User: The target is a site-specific integrase from Marinobacter, possibly just one domain of it.

Target sequence: MRYTCDIGPEALACSEQLFPIQKVIIDWDELIRMRPAVVRSSQTMPYYLLMPEVLALLRADKHPMYRLLIDIMWSTGARVSEVLALTPERILGGNDRFDVLLKAKRTGAGRPGKLTALRSRQRCVPLIDEWTQDRLQTYLCGGHFRATQRLFAIAPQTLNRHIHRLADAIDFPAHWITATTFRHSFAINLLVHGCPLSAVARLLGHKHLASTAIYEQALTVSDHEMIKRVEFH

Starting binder sequence: GYEPAVVRLTEEETLPVEVRRLSEDSFLVKARPESEKQLARLIRAFARMGLYLRRLIIVKEHGEVVHIFYLILTDEARQ

Structure prediction before any mutation:
Amino acid sequence: MRYTCDIGPEALACSEQLFPIQKVIIDWDELIRMRPAVVRSSQTMPYYLLMPEVLALLRADKHPMYRLLIDIMWSTGARVSEVLALTPERILGGNDRFDVLLKAKRTGAGRPGKLTALRSRQRCVPLIDEWTQDRLQTYLCGGHFRATQRLFAIAPQTLNRHIHRLADAIDFPAHWITATTFRHSFAINLLVHGCPLSAVARLLGHKHLASTAIYEQALTVSDHEMIKRVEFH
Amino acid sequence: GYEPAVVRLTEEETLPVEVRRLSEDSFLVKARPESEKQLARLIRAFARMGLYLRRLIIVKEHGEVVHIFYLILTDEARQ
């Protein structure tokens, strides 16, 4: 059943709102139900989680450091290498902003001529989730970190092992979920909430919109459903 | 966080809501109107308070529906 707002004559007379209202409908049950078909329909579509599933994992995680790592990846779209390279100086606060500077840890270790590409992977991403902000601040205060000291001194394999154990504890298929899954899930969550594709691309650090466009498949409404309300006469 | 509040829809009708202030002039309101008519009355109540609706998110999970209103306070409605 389609749910629409019926604004009566008095509301219309008070409609000094001169700009369109953004309306977003999120049916988590339907989005979860559709996921197997979405992932099967494209060989490039990675597995992803939807917000209720990420929250279930976070609720099951009793380890404050790992829970925080997952929160950061989920709420910023950070790559595994970027989140594990975070230092206190890269946590940027002030003026009602809370941002993280995401950049790769290593430079100059790869092939010559790739230095410019490594530098271009740096980006500043807002961390808008208040719960994650609070947990990160608590972690910073309790750890006595130097400004350049890594906040999370673990290997990517160690993080992935934790995620597998966490998924097992709540009967998720462990072979589907890695740390990178949360970056994909961030992108899809933004699109589900109506964020423009270009904004998602910038937050993920994608040079080309086409790289980000694969995630739109998770929103799939058939082309027929999308256009059947369009009038041509 | 969200804090509980009550919105008066008509002289005889109120609706419990949860309110989160985002800034001087902006708010998030969570509500569970039970009908399209109650939703319309809620939006009109916001308008009477000088609150403009900028975004409506309708979230559905396990048969439950929550409406999240992003509201902006106008200069004329400051009190």

Expert: All structures and binding effects here are predictions from computer models of the interface, not measurements.

User: What's the verdict on the binder mutant with p.Val59Met and p.His67Asp?

Expert: Favourable: predicted binding improves. In binder strand 4, Val59 rests against the target's Trp28, while the longer methionine also reaches Ile26, Met51 and His193. In strand 5, His67 has no lasting contact, whereas aspartate forms a salt bridge with target Arg2. The pose also shifts, adding contacts from binder helix 1, so neither swap can take sole credit. This mutant becomes the template for further swaps.

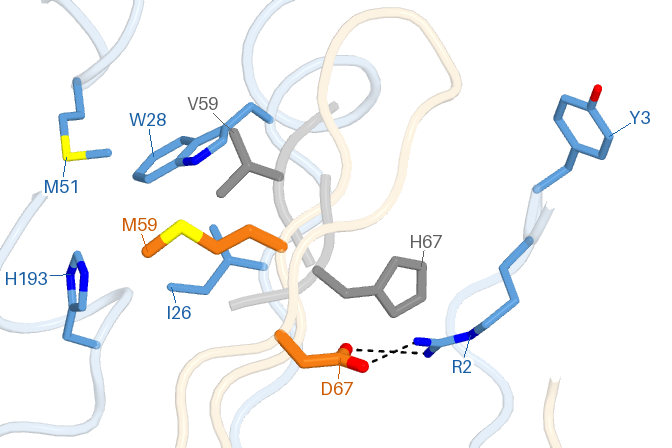
Binder swaps p.Val59Met and p.His67Asp, old side chains gray and new ones orange, with target Arg2, Ile26, Trp28, Met51 and His193 in blue. These views use one predicted model apiece and draw its polar contacts as dashes; only those that persist from model to model count as bonds in the text.

User: Would dropping the mutant with p.Leu39Asp, p.Leu56Asp and p.Asp67Tyr mean missing a better binder?

Expert: No, drop it; predicted binding declines sharply. In the template, helix residue Leu39 touches target Ile7 and Ala11, Leu56 makes backbone hydrogen bonds with target Gln22 and Val24, and Asp67 holds the salt bridge. The mutant has no reliable bound model. Replacing greasy leucines with charges is plausibly costly, but the swaps can't be separated.

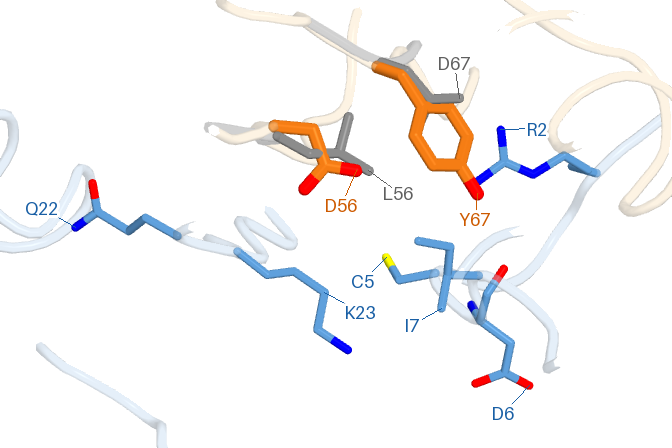
Swaps p.Leu56Asp and p.Asp67Tyr overlaid on the template's pose, near target Arg2, Ile7 and Gln22.

User: How would you describe the impact of p.Arg55Glu with p.Leu56Ala?

Expert: Strongly negative, the prediction says. Binder Arg55 lies against target Gln22 and hydrogen-bonds to the backbone of target His193, while Leu56 pairs with the target's strand. No dependable pose emerges to show new contacts. Reversing the charge or shrinking the leucine could each unsettle this stretch.

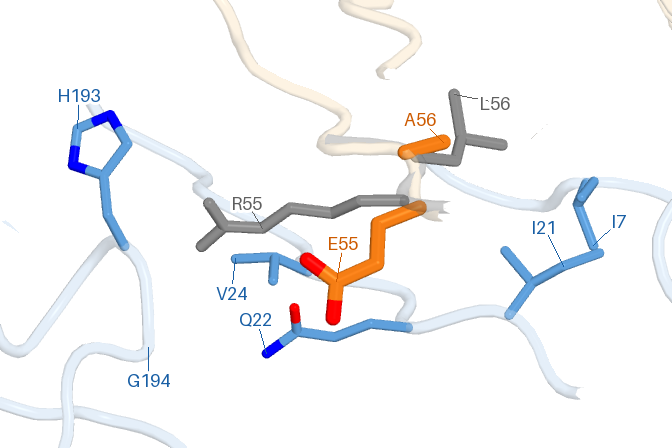
Swaps p.Arg55Glu and p.Leu56Ala overlaid on the template's pose, near target Ile7, Gln22 and His193.

User: Compared with the template, does p.Arg55Thr alone improve binding?

Expert: No, predicted binding is on a par. Threonine keeps the contact with target Gln22 and hydrogen-bonds to it instead of His193. Elsewhere, the binder loses contacts with target Tyr3, Ile7 and Asp29. A positive charge seems unnecessary here, but the template keeps arginine.

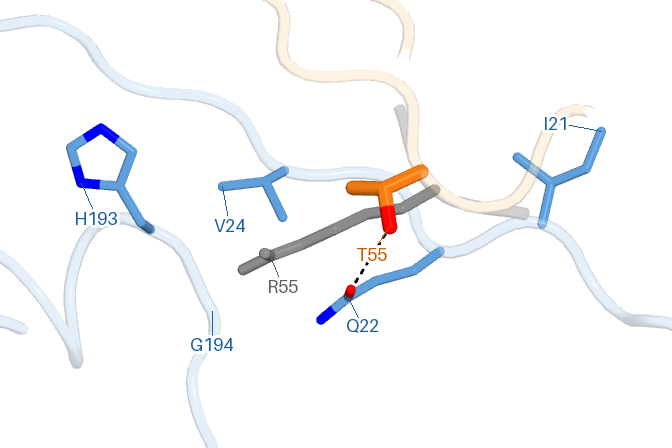
Swap p.Arg55Thr with target Gln22, Val24 and His193.

User: How does the mutant with p.Tyr52Phe, p.Arg54Ser and p.Val65Ser compare in affinity?

Expert: It falls short of the template in predicted affinity. In strand 4, Phe52 keeps tyrosine's contact with target Phe19 and adds Gln17, and Ser54 preserves the backbone bond to Gln22. In strand 5, Ser65 gives up valine's packing against target Arg2, Tyr3 and Thr4. The binder's helix also loses touch with Glu10, Ala11 and Cys14. Reduced packing may explain the decline.

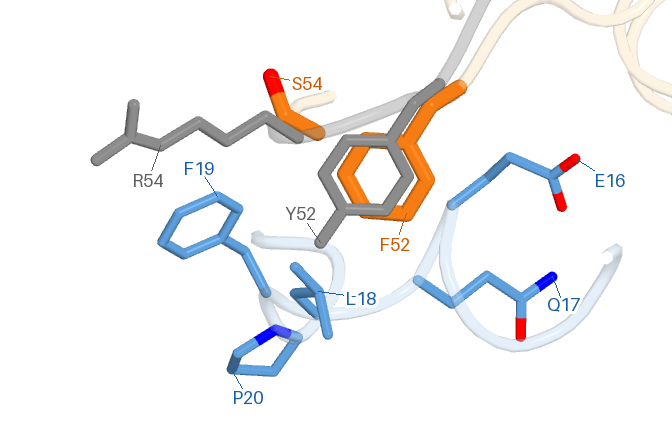
Swaps p.Tyr52Phe and p.Arg54Ser near target Gln17, Leu18 and Phe19.

User: What's the verdict on p.Met49Gln, p.Arg55Thr and p.Met59Val together?

Expert: Favourable, with stronger predicted binding. Helix position 49 makes no lasting target contact as either residue. Thr55 again hydrogen-bonds to target Gln22, and the restored Val59 only grazes Ile26 and Trp28. Binder Glu36 gains a hydrogen bond to the backbone of target Gly8, though other helix contacts disappear. The contacts don't clearly explain the gain, and Thr55 alone was neutral. All three swaps join Asp67 in the template.

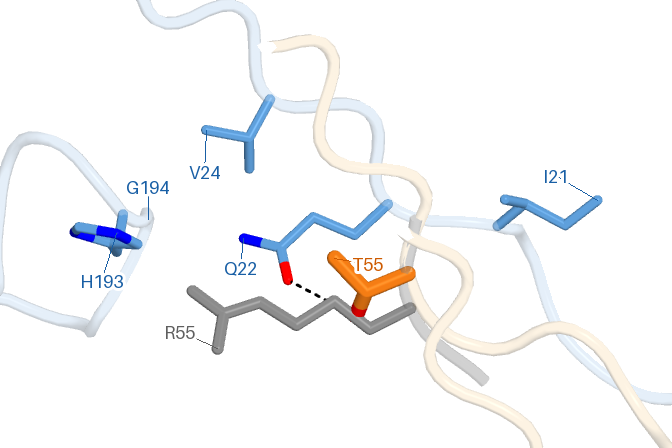
Swap p.Arg55Thr with target Ile21, Gln22 and His193.

User: If I leave p.His62Gly off the panel, do I miss a better binder?

Expert: No, it is expected to bind about the same. This binder loop residue hydrogen-bonds to target Asp29 through its backbone, which glycine does too. The histidine ring appears to add little, though it stays in the template.

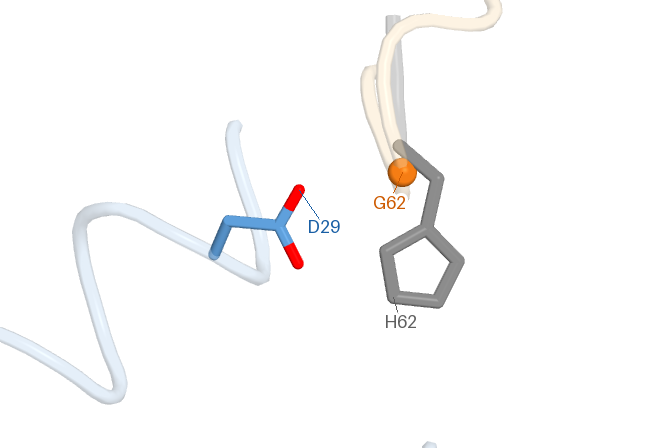
Swap p.His62Gly beside target Asp29.

User: What impact do p.Arg20His, p.Leu39Asp and p.Arg44Tyr have?

Expert: A heavily negative one, most likely. In the template, Arg20 in strand 2 forms a salt bridge with target Glu130, while helix residues Leu39 and Arg44 touch target Ile7 and Cys14. The mutant finds no convincing placement. Both mutants carrying Asp39 fare this way, hinting that charge suits that nonpolar spot poorly, though neither isolates it.

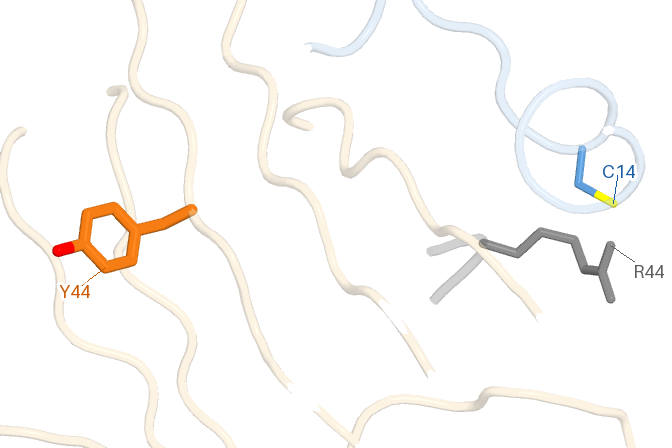
Swap p.Arg44Tyr overlaid on the template's pose, beside target Cys14.

User: Against the template, does p.Arg20Asn with p.Leu53Gln improve binding?

Expert: No, predicted binding falls steeply. The swaps remove the arginine that pairs with target Glu130 and put a polar amide where strand residue Leu53 meets target Ile21. The resulting pose is too uncertain to read. Losing that hydrophobic pairing is a plausible cause, but either swap could contribute.

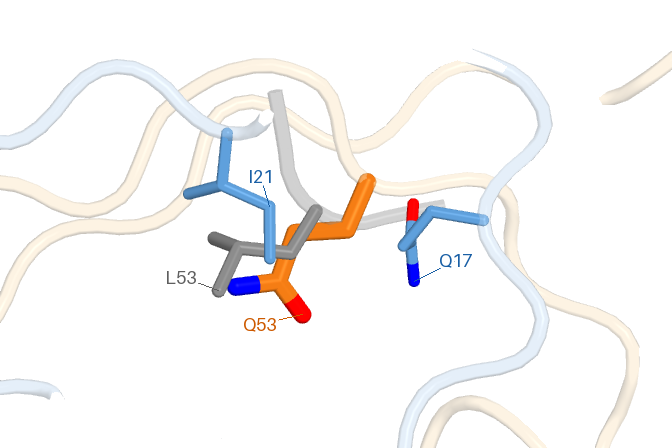
Swap p.Leu53Gln overlaid on the template's pose, near target Gln17 and Ile21.

User: How does p.Ile58Leu with p.Lys60Arg compare in affinity?

Expert: It is predicted to trail the template. Both strand 4 positions keep their backbone bonds, and Leu58 still touches target Ile25. Arg60 retains lysine's contact with target Asp27, adds a salt bridge to it and reaches Tyr3. Binder Arg44 gains a salt bridge with target Glu10, while the Glu36 bond to Gly8 goes. The contacts offer no clear explanation, but extra salt bridges evidently don't guarantee a gain.

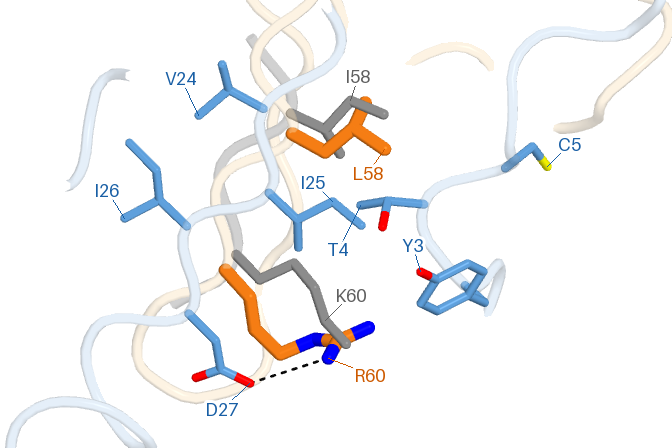
Swaps p.Lys60Arg and p.Ile58Leu with target Tyr3, Ile25 and Asp27.

User: And the verdict on p.Lys60Phe?

Expert: Unfavourable, with weaker predicted binding. Phenylalanine keeps the backbone bonds to target Ile26 and Trp28, still touches Asp27 and adds Ile25. Binder Glu36 again loses its bond to Gly8. An uncharged ring may be a poorer neighbour for acidic Asp27 than lysine, although charge alone wouldn't explain the Arg60 mutant.

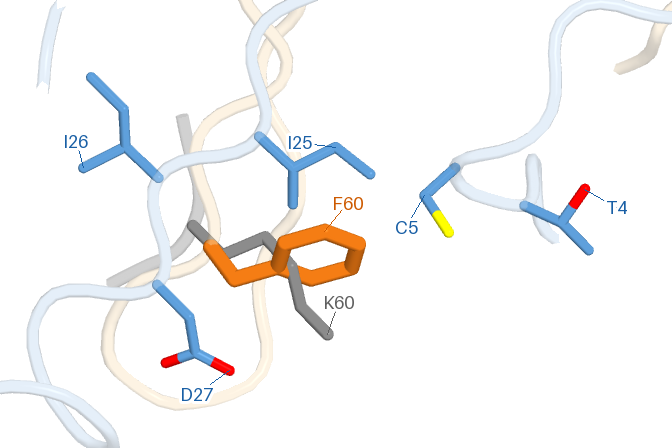
Swap p.Lys60Phe with target Ile25, Ile26 and Asp27.

User: Would skipping p.Ile58Thr with p.Val65Ile cost me a better binder?

Expert: No, modelled binding is about level. Thr58 keeps the backbone bonds to target Val24 and Ile26 but loses isoleucine's contact with Ile25. Position 65 goes from resting against target Tyr3 to just brushing Arg2. Threonine, branched at its beta carbon like isoleucine, may preserve the strand's shape. The Glu36 bond vanishes here too, so its loss needn't be costly. The template is unchanged.

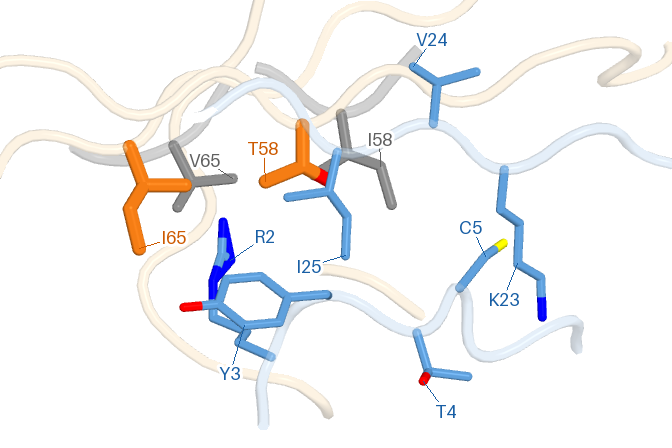
Swaps p.Ile58Thr and p.Val65Ile near target Arg2, Tyr3 and Ile25.

User: How would you describe the effect of p.Ile57Arg?

Expert: Negative, most likely. In strand 4, Ile57 lies against target Val24 and Ile26. Arginine touches both and extends to His193, while binder Glu36 loses its bond to Gly8. The longer reach probably can't make up for putting a flexible, charged chain on a hydrophobic patch.

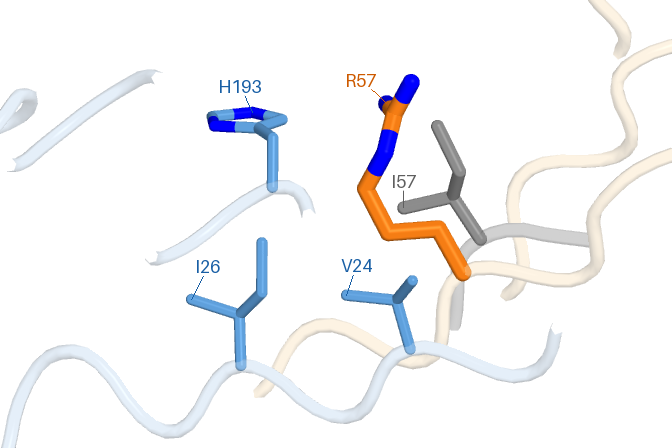
Swap p.Ile57Arg with target Val24, Ile26 and His193.

User: Does p.Glu61Trp improve on the template?

Expert: Yes, predicted binding improves. At the end of strand 4, Glu61 touches target Trp28 and Pro52. Tryptophan keeps both and adds Asp29 and Ile32. Its broad ring probably covers this largely nonpolar surface better, and removing a negative charge near Asp29 may help. This lone swap earns the credit and enters the template.

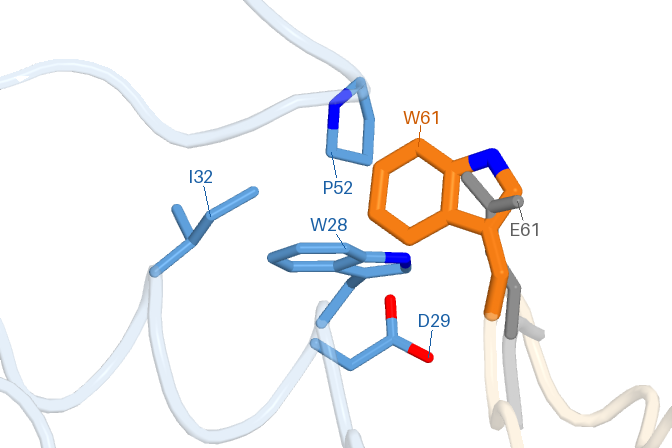
Swap p.Glu61Trp with target Trp28, Asp29, Ile32 and Pro52.

User: Where does p.Ile58Ala stand on affinity?

Expert: Below the template, as predicted by the model. Alanine keeps the backbone bonds but loses isoleucine's packing against target Cys5 and Ile25. Elsewhere, the binder gains contacts with Trp28 and Phe19 and loses one with Leu18. Since the Thr58 mutant holds level and the Leu58 mutant doesn't, beta branching may matter as well as bulk, though both carry a second swap.

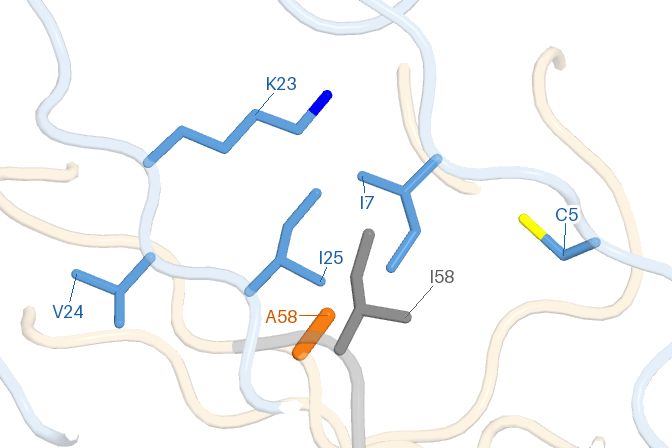
Swap p.Ile58Ala with target Cys5, Val24 and Ile25.

User: What's the verdict on p.Gly1Asp, p.Arg44Ala and p.Thr55Asp?

Expert: Unfavourable: computed binding weakens. Binder Gly1 makes a backbone hydrogen bond to target Glu130, whereas aspartate touches and hydrogen-bonds to Trp131 but brings a like charge close to Glu130. Ala44 loses the contact with target Cys14. Asp55 loses threonine's hydrogen bond and only skims target Ile21 and Gln22. Repulsion and lost contacts could both contribute.

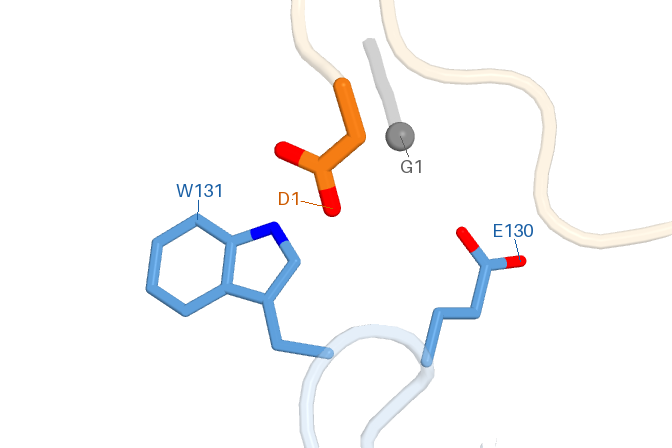
Swap p.Gly1Asp beside target Glu130 and Trp131.

User: Would I miss a better binder by dropping p.Arg20Lys?

Expert: No, predicted binding is much the same, so the template keeps arginine. Lysine makes only slight contact with target Glu130, and binder Tyr52 loses touch with Leu18. The salt bridge thus looks dispensable, at least while the charge remains. That suggests the earlier mutants at position 20 may owe more to their other swaps.

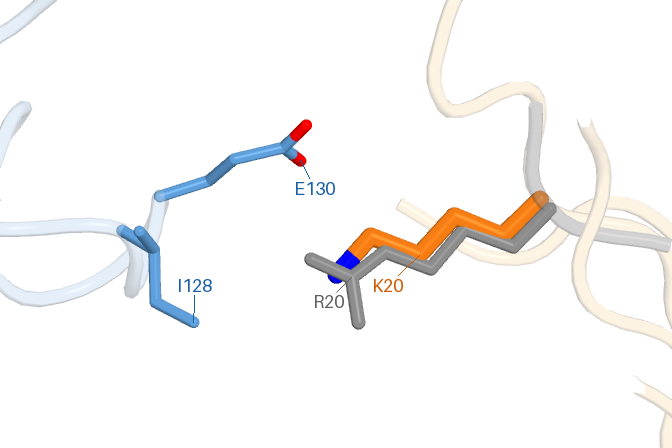
Swap p.Arg20Lys with target Ile128 and Glu130.

User: Which design comes out best overall?

Expert: The template carrying p.Met49Gln, p.Arg55Thr, p.Glu61Trp and p.His67Asp, with position 59 back to valine. Its modelled interface is confident, and it is predicted to bind far better than the starting binder.

Final sequence: GYEPAVVRLTEEETLPVEVRRLSEDSFLVKARPESEKQLARLIRAFARQGLYLRTLIIVKWHGEVVDIFYLILTDEARQ

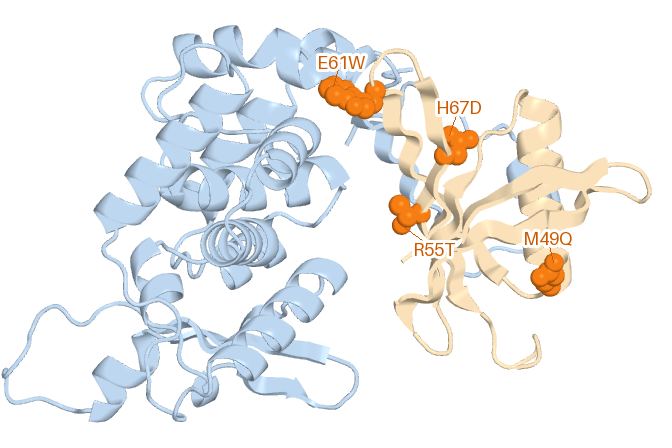
The final complex, target pale blue and binder pale orange, with side chains that differ from the start as orange spheres.

User: So what does this target want from a binder?

Expert: The predictions favour a binder strand that pairs with the target's strand, with positions 54, 56, 58 and 60 making backbone bonds to target Gln22, Val24, Ile26 and Trp28. Along it, they favour hydrophobic Ile57 against target Val24 and Ile26, a beta-branched residue at 58 by Cys5 and Ile25, and lysine at 60 beside Asp27. The clearest single gain is a large aromatic, Trp61, over target Trp28, Ile32 and Pro52.

Binder Leu39, Leu53 and Leu56 look worth keeping, though they were only changed alongside other swaps. The binder's helix adds contacts with target Gly8, Ala11 and Cys14. There is some latitude: arginine or threonine at 55, arginine or lysine at 20, and histidine or glycine at 62.

The predictions disfavour arginine at 57, alanine at 58 and phenylalanine at 60. Less certainly, they argue against polar replacements for those leucines, and against acids at 55 or next to target Glu130.